Designing a minibinder against a Spirochaetota phosphonate transporter

The chemical problem at this site was to cover oily and polar groups with a single binding face. Tyrosine, leucine, valine and proline side chains, which suit nonpolar partners, lay among asparagines, charged residues and exposed backbone, which are costly to bury without hydrogen bonds. The target was a phosphonate transporter from Spirochaetota, possibly just one domain of it. All structures and outcomes here were computed predictions, and none was checked by experiment.

Target sequence: MNFSDLDLFEKLIIASDDDLDAVNFGIIGINNQNNVVIYNKAEEEYSSYHRNSVVGKNLFLDIAPCMNNYMVALKFEERDSFDETIPYVLSFKVKPAPVQLRLIKKDGNGFVLIKKG

Starting binder, 84 residues: HLSKEEREELKKEIKKAIEERFDFIREKVEAKGNEKYLKMVDSQKAQLMAVIEWFFDDGFDSYSDWFFDQIEKTFKVLDKYVNQ

Predicted starting complex, target first:
């Protein structure tokens, strides 16, 4: 599966853990309460967090407060359905770097997908 | 065109203008009393400051239209929620 696939949501919800760990972009899956349920290998390597320390926690309040804003977190709070890709800048250790964020919500399932630039 | 010194001065001027505008927005959101939205203002400011740092480090020669579009989009979103 590829970051830009039009049917990416449908592929994500049926994917095995091995399928999710095989892609080269970060995958964060959240439930309707914004608690993390999926955290793939690419995202573990990028963030240096192990999925066991992240799953079950609130993405925007506990794990990624840098996305707890009007462009990301508020969208998940106020809208029930969307699939939008936005440019974003994530702060790495010493240098900000551009990424593409693909934000998906459908049927109570949410995804934050991170493609490094 | 611009020297290293001129780029640093432009960066300072842009940051100052953005900080002043965020100070105004923060004051309005704080007056509404919702701590959630106040935290979101602070996170949104941090995001735009990261965009500024990236632009002046790496994007200056090629990404000026994108950079100013990001500034415009950020405040358009914020103004919508401040003025609702």
């Amino acid at each position: 599966m590829n970051f830009s696939d039009l049917d990416l949501f449908e592929k994500l919800i049926i994917a095995s853990d091995d399928d999710l760990d095989a892609v080269n972009f970060g995958i964060i899956g959240i439930n309707n309460q914004n608690n993390v349920v999926i955290y793939n290998k690419a995202e573990e390597e990028y963030s240096s967090y192990h999925r066991n320390s992240v799953v079950g926690k609130n993405l925007f309040l506990d794990i990624a407060p840098c996305m707890n804003n009007y462009m990301v977190a508020l969208k998940f709070e106020e809208r029930d359905s969307f699939d939008e890709t936005i440019p974003y800048v994530l702060s790495f250790k010493v240098k900000p770097a551009p990424v593409q964020l693909r934000l998906i919500k459908k049927d109570g399932n949410g995804f934050v997908l991170i493609k490094k630039g | 065109h611009l020297s290293k010194e001129e780029r640093e001065e432009l960066k300072k001027e842009i940051k100052k203008a953005i900080e002043e505008r965020f100070d105004f927005i923060r004051e309005k959101v704080e007056a509404k009393g919702n701590e959630k939205y106040l935290k979101m203002v602070d996170s949104q400011k941090a995001q735009l400051m990261a965009v500024i740092e990236w632009f002046f480090d790496d994007g200056f020669d090629s990404y000026s239209d994108w950079f100013f579009d990001q500034i415009e989009k950020t405040f358009k979103v914020l103004d919508k929620y401040v003025n609702q």

The binder's second helix ran across the target's loop at N68 to M71 and on toward its strands at Y88 to P98, while the third helix lay against the target's Y70. Each trial made replacements in the binder and was compared with the baseline, the best design up to that point.

Trial 1. S to L at position 43 was paired with Q to F at position 44, both in the second helix. The serine had hydrogen-bonded to the backbone of the target's P65 and C66, and the glutamine to that of Y70 and M71. Predicted affinity fell sharply. No reliable binding arrangement emerged, probably because bulky hydrocarbon side chains could neither fit against this backbone nor satisfy its polar groups.

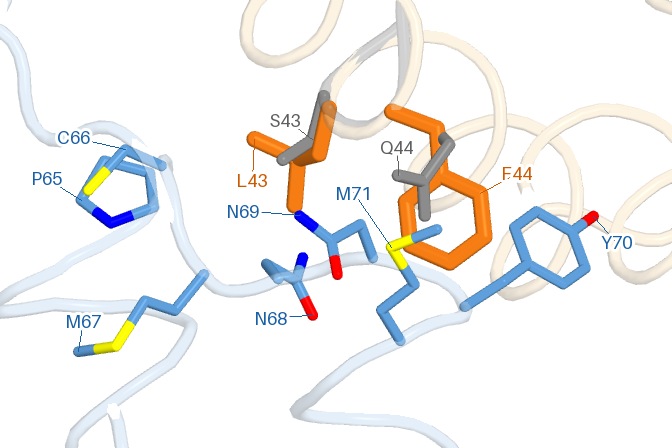
S to L at position 43 and Q to F at position 44, overlaid on the earlier design's pose near target residues P65 to M71, with old side chains gray, new ones orange and target residues blue. The close-ups each come from a single predicted structure, whose polar contacts are dashed; only those that persist from model to model count as bonds in the text.

Trial 2. The replacements were S to Y at position 43 and L to K at position 78. The serine had sat against the target's P65, C66 and N69, and the third-helix leucine against Y70. The calculation disfavored the pair and could not place the binder with confidence. Crowding at 43 or a charge beside the target's aromatic ring could have been responsible.

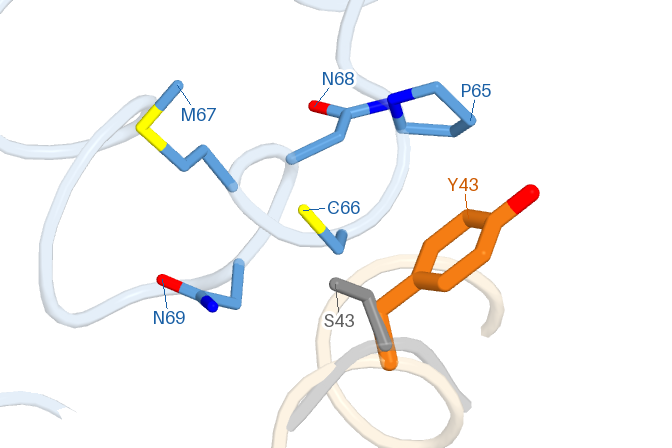
S to Y at position 43, with target residues P65 to N69.

Trial 3. Q to N at position 47 shortened a side chain that rested on the target's Y88. Y to W at position 81 enlarged one that touched the target's Y70 and L74 and hydrogen-bonded to E78. These were expected to hurt binding. The complex was too uncertain to show whether lost reach or added bulk mattered more.

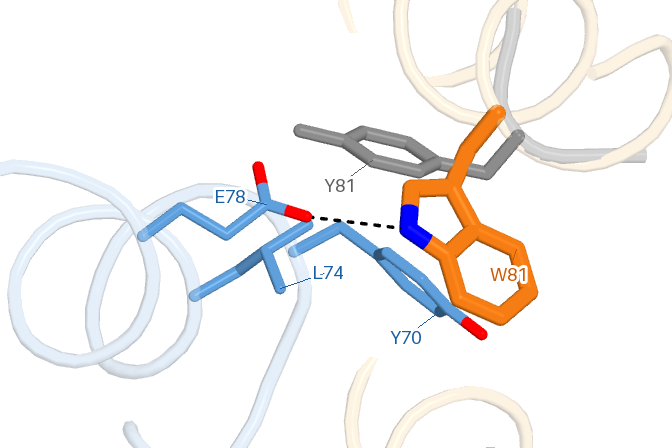
Y to W at position 81, with the target's Y70, L74 and E78.

Trial 4. Y to I at position 37 removed a ring lying on the target's Y70 and L74, and S to N at position 43 altered the residue bonded to the backbone of the target's P65 and C66. Predicted affinity fell, and the binder's placement was unclear. Asparagine can still donate hydrogen bonds, so its size, or the missing ring at 37, may have been the obstacle.

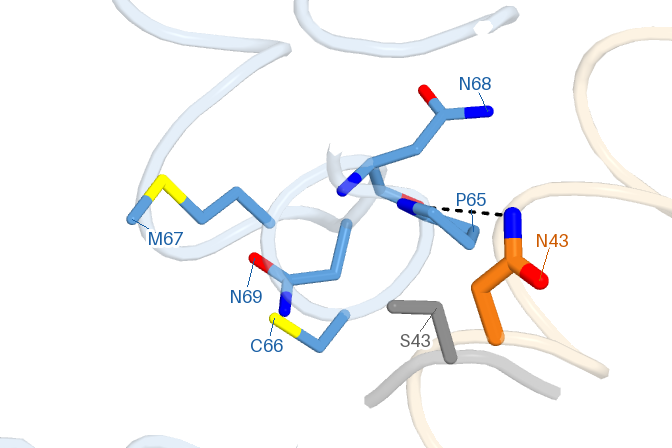
S to N at position 43, with target residues P65 to N69.

Trial 5. S to T at position 43 added a methyl group beside the target's P65 and C66, and Y to F at position 81 removed the hydroxyl bonded to its E78. Predicted binding was essentially unchanged, and the baseline stayed. The threonine bonded to the backbone of the target's N68 instead, while the phenylalanine still touched Y70 and L74. The original hydrogen bonds at both positions therefore seemed dispensable.

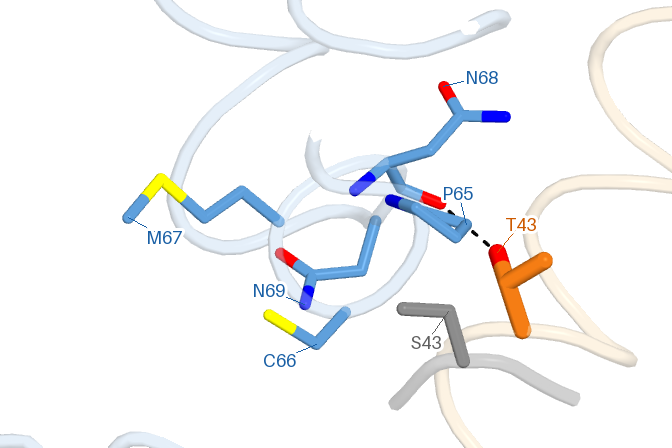
S to T at position 43, with target residues P65 to N69.

Trial 6. M to L at position 40 came with A to N at position 50, both in the second helix. The methionine had lain across the target's N69, Y70 and L74, and the alanine against P96. The calculation strongly disfavored this variant and found no dependable fit. A branched chain may have suited the first surface poorly, or an amide the proline ring.

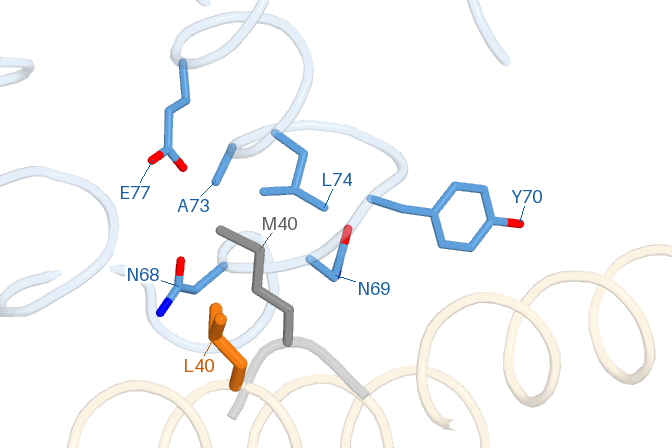
M to L at position 40, amid the target's N68 to Y70, A73, L74 and E77.

Trial 7. M to L at position 40 was combined with V to H at position 77, in the third helix. Both original residues had touched the target's Y70. The replacements were predicted to impair binding, and no clear complex formed in the model. This second setback cast suspicion on the leucine, although a polar histidine in place of valine could also have contributed.

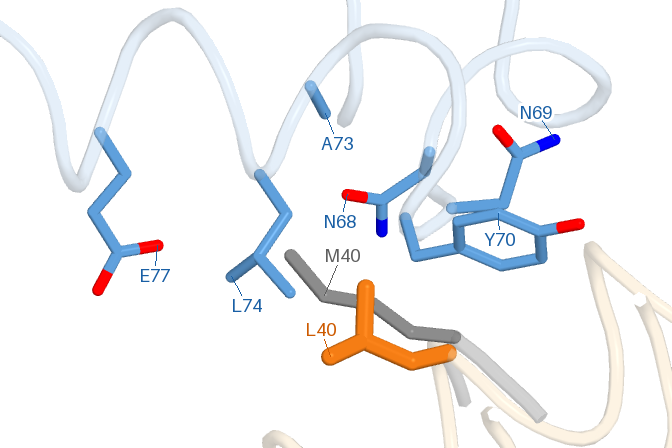
M to L at position 40, with the target's N68 to Y70, A73, L74 and E77.

Trial 8. Q to W at position 44 replaced the amide bonded to the backbone of the target's Y70 and M71, and K to R at position 73 changed a residue that only grazed M71. Predicted affinity dropped, leaving the pose unresolved. As in trial 1, a large ring probably could not stand in for the glutamine.

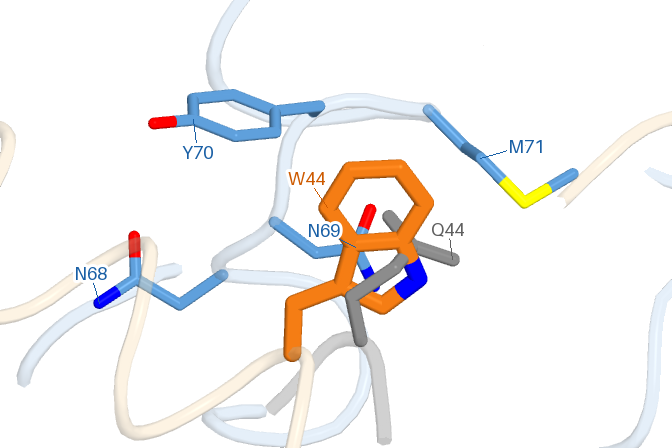
Q to W at position 44, with target residues N68 to M71.

Trial 9. The replacements were M to F at position 40, which had touched the target's N69, Y70 and L74, and D to N at position 69, which had no lasting contact. The pair was expected to hurt binding. No trustworthy pose resulted, perhaps because a rigid ring could not follow the surface as methionine had.

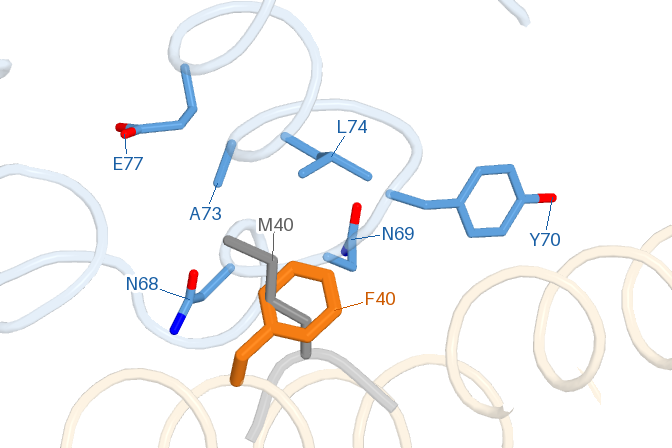
M to F at position 40, with the target's N68 to Y70, A73, L74 and E77.

Trial 10. K to R at position 39 changed a second-helix residue that brushed the target's N68, and S to G at position 43 removed the side chain bonded to the backbone of P65 and C66. Predicted affinity rose, and this variant became the baseline. The arginine lay on the target's L61, the glycine only skimmed the loop, and the binder's A46 now met the target's C66. Glycine may have let the helix settle closer, consistent with the trouble that accompanied leucine, tyrosine and asparagine here, but the arginine could have shared the credit.

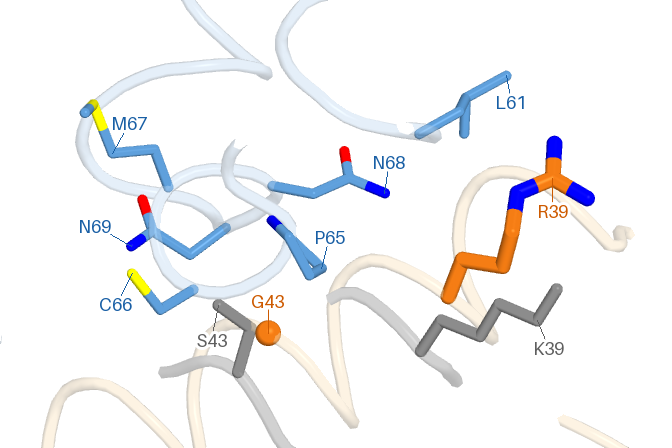
K to R at position 39 and S to G at position 43, with the target's L61 and P65 to N69.

Trial 11. Q to E at position 47 put a charge on the residue touching the target's Y88, and D to S at position 58 removed a salt bridge partner of its K95. The calculation rated this about level with the baseline, which was kept. The glutamate hydrogen-bonded to the target's Y88 and the backbone of V89, while the serine made no steady contact. A gain and a loss may have cancelled.

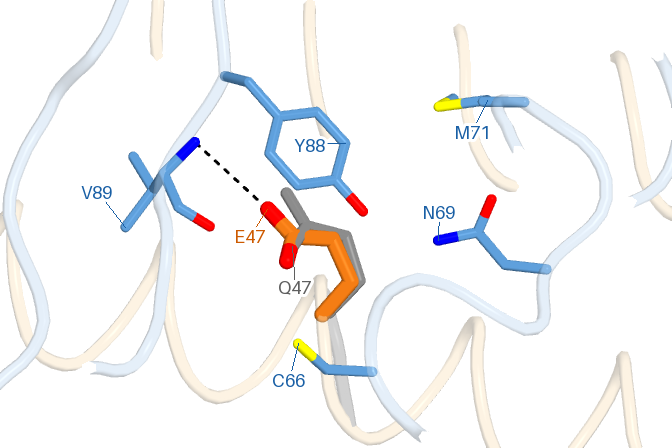
Q to E at position 47, with the target's C66, N69, M71, Y88 and V89.

Trial 12. A to M at position 46 lengthened a second-helix side chain resting on the target's C66, and K to E at position 73 reversed a charge that had no steady partner. The pair was predicted to improve binding and was carried forward. The methionine covered the target's P65 as well as C66, whereas the glutamate only grazed Y70. Extra nonpolar burial was the likelier explanation, though neither replacement was tried alone.

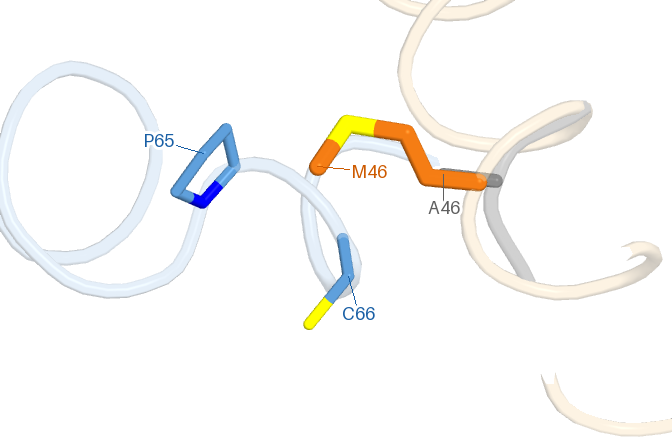
A to M at position 46, with the target's P65 and C66.

Trial 13. Q to L at position 70 and I to V at position 71 altered third-helix residues that had no lasting contact with the target. The calculation favored them, and both joined the baseline. The leucine just reached the target's M71 and the valine stayed clear, while the binder's W54 regained contact with the target's V89. These contacts did not readily explain the gain.

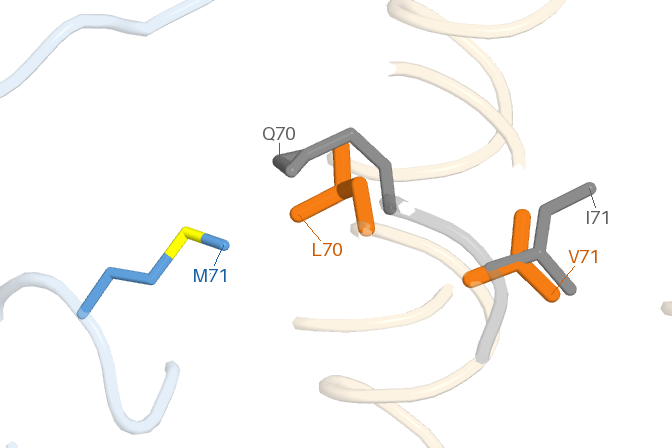
Q to L at position 70 and I to V at position 71, with the target's M71.

Trial 14. M to I at position 40 was paired with A to D at position 50. The methionine by then lay on the target's N68, A73 and L74, and the alanine on P96. Predicted affinity fell. The isoleucine touched the target's N68 to Y70 but missed A73 and L74, and the aspartate pressed on S91 and P96. Shorter reach or a partly buried charge could have accounted for the loss.

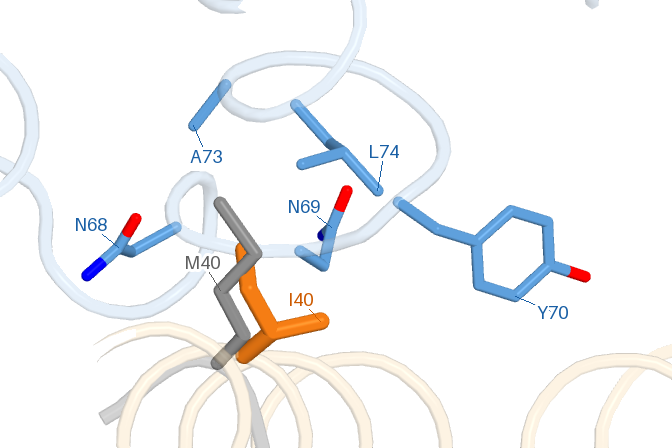
M to I at position 40, with the target's N68 to Y70, A73 and L74.

Trial 15. Q to M at position 44 removed the amide bonded to the backbone of the target's Y70, and M to K at position 46 replaced the residue covering its P65 and C66. These were expected to hurt binding severely. The new methionine touched the target's N69 to M71 without that bond, the lysine found no steady partner, and the binder shifted, losing contact at its Q47 and A50. Probably two anchors had been given up at once.

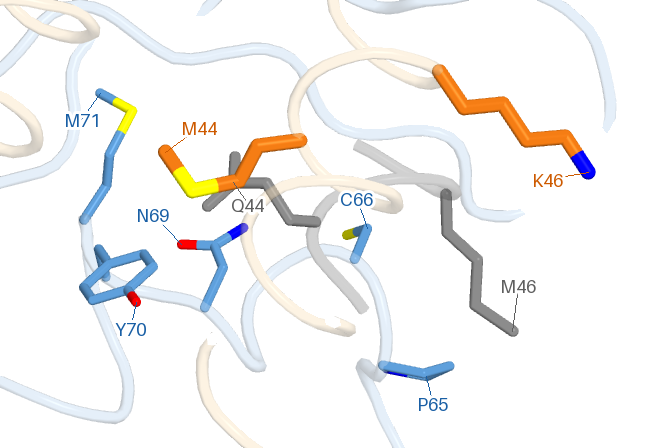
Q to M at position 44 and M to K at position 46, with the target's P65, C66 and N69 to M71.

Trial 16. The replacements were V to L at position 51, which rested on the target's V89, and Y to V at position 81, which by then only brushed Y70 and L74. Predicted affinity fell steeply. The leucine still met the target's V89 and the valine touched Y70, so the contacts left the size of the drop unexplained. Added bulk at 51 or loss of the ring at 81 may have disturbed the fit.

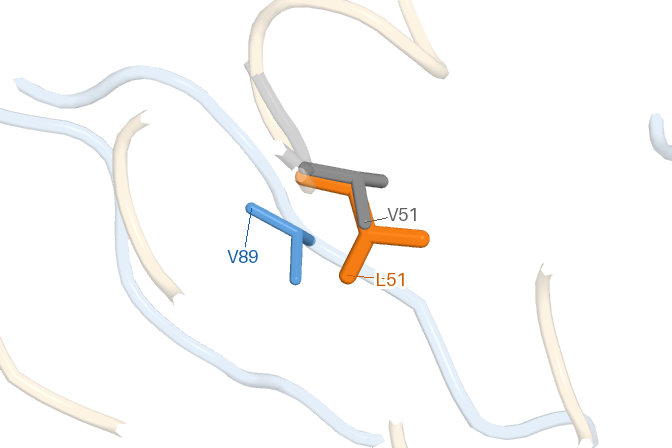
V to L at position 51, with the target's V89.

Trial 17. M to I at position 40, which had touched the target's N68, A73 and L74, came with E to Q at position 73, which had grazed Y70. The calculation disfavored the variant. The glutamine made the same faint contact, while the isoleucine met the target's N68 to Y70 and L74 but again missed A73. This suggested that methionine's unbranched length mattered.

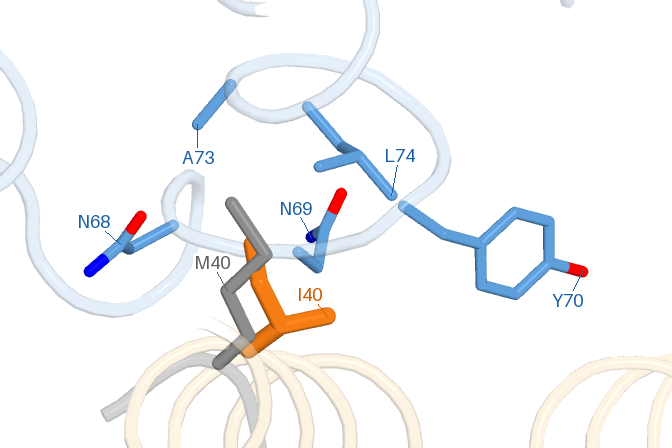
M to I at position 40, beside the target's N68 to Y70, A73 and L74.

The best design was the baseline from trial 13, which carried R39, G43, M46, L70, V71 and E73. It was predicted to bind far better than the starting design, with a confidently modelled interface.

Final binder: HLSKEEREELKKEIKKAIEERFDFIREKVEAKGNEKYLRMVDGQKMQLMAVIEWFFDDGFDSYSDWFFDLVEETFKVLDKYVNQ

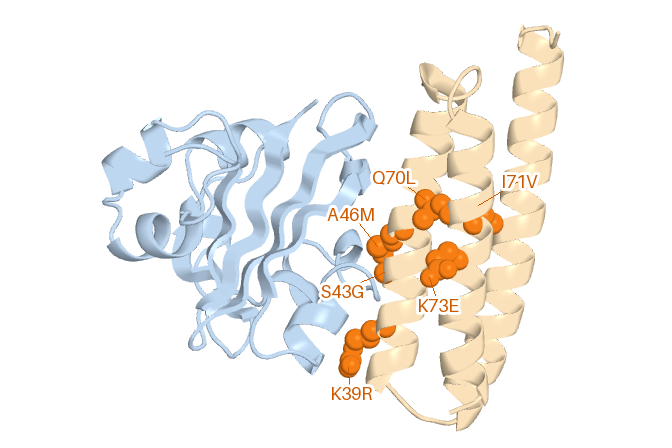
The final complex, with the target pale blue, the binder pale orange and side chains that differ from the start as orange spheres.

The predictions favored a binder built around three second-helix residues: a flexible methionine at 40 reaching the target's A73 and L74, a glutamine at 44 bonded to the backbone of its Y70, and a methionine at 46 covering its P65 and C66. Position 43 did best very small, with glycine, although serine and threonine were tolerated. Further along, the binder's Q47 rested on the target's Y88, its nonpolar A50, V51 and W54 covered V89, P96 and P98, and its V77 met Y70. A salt bridge joined the binder's D58 to the target's K95, though its loss was tolerated alongside glutamate at 47.

Disfavored variants carried branched or aromatic residues at 40, nonpolar ones at 44, anything larger than threonine at 43, lysine at 46, or polar residues at 50. Tyrosine and phenylalanine appeared interchangeable at 81, while tryptophan and valine came with predicted losses. Because every trial paired two replacements, these preferences remained inferences, firmest where several variants agreed.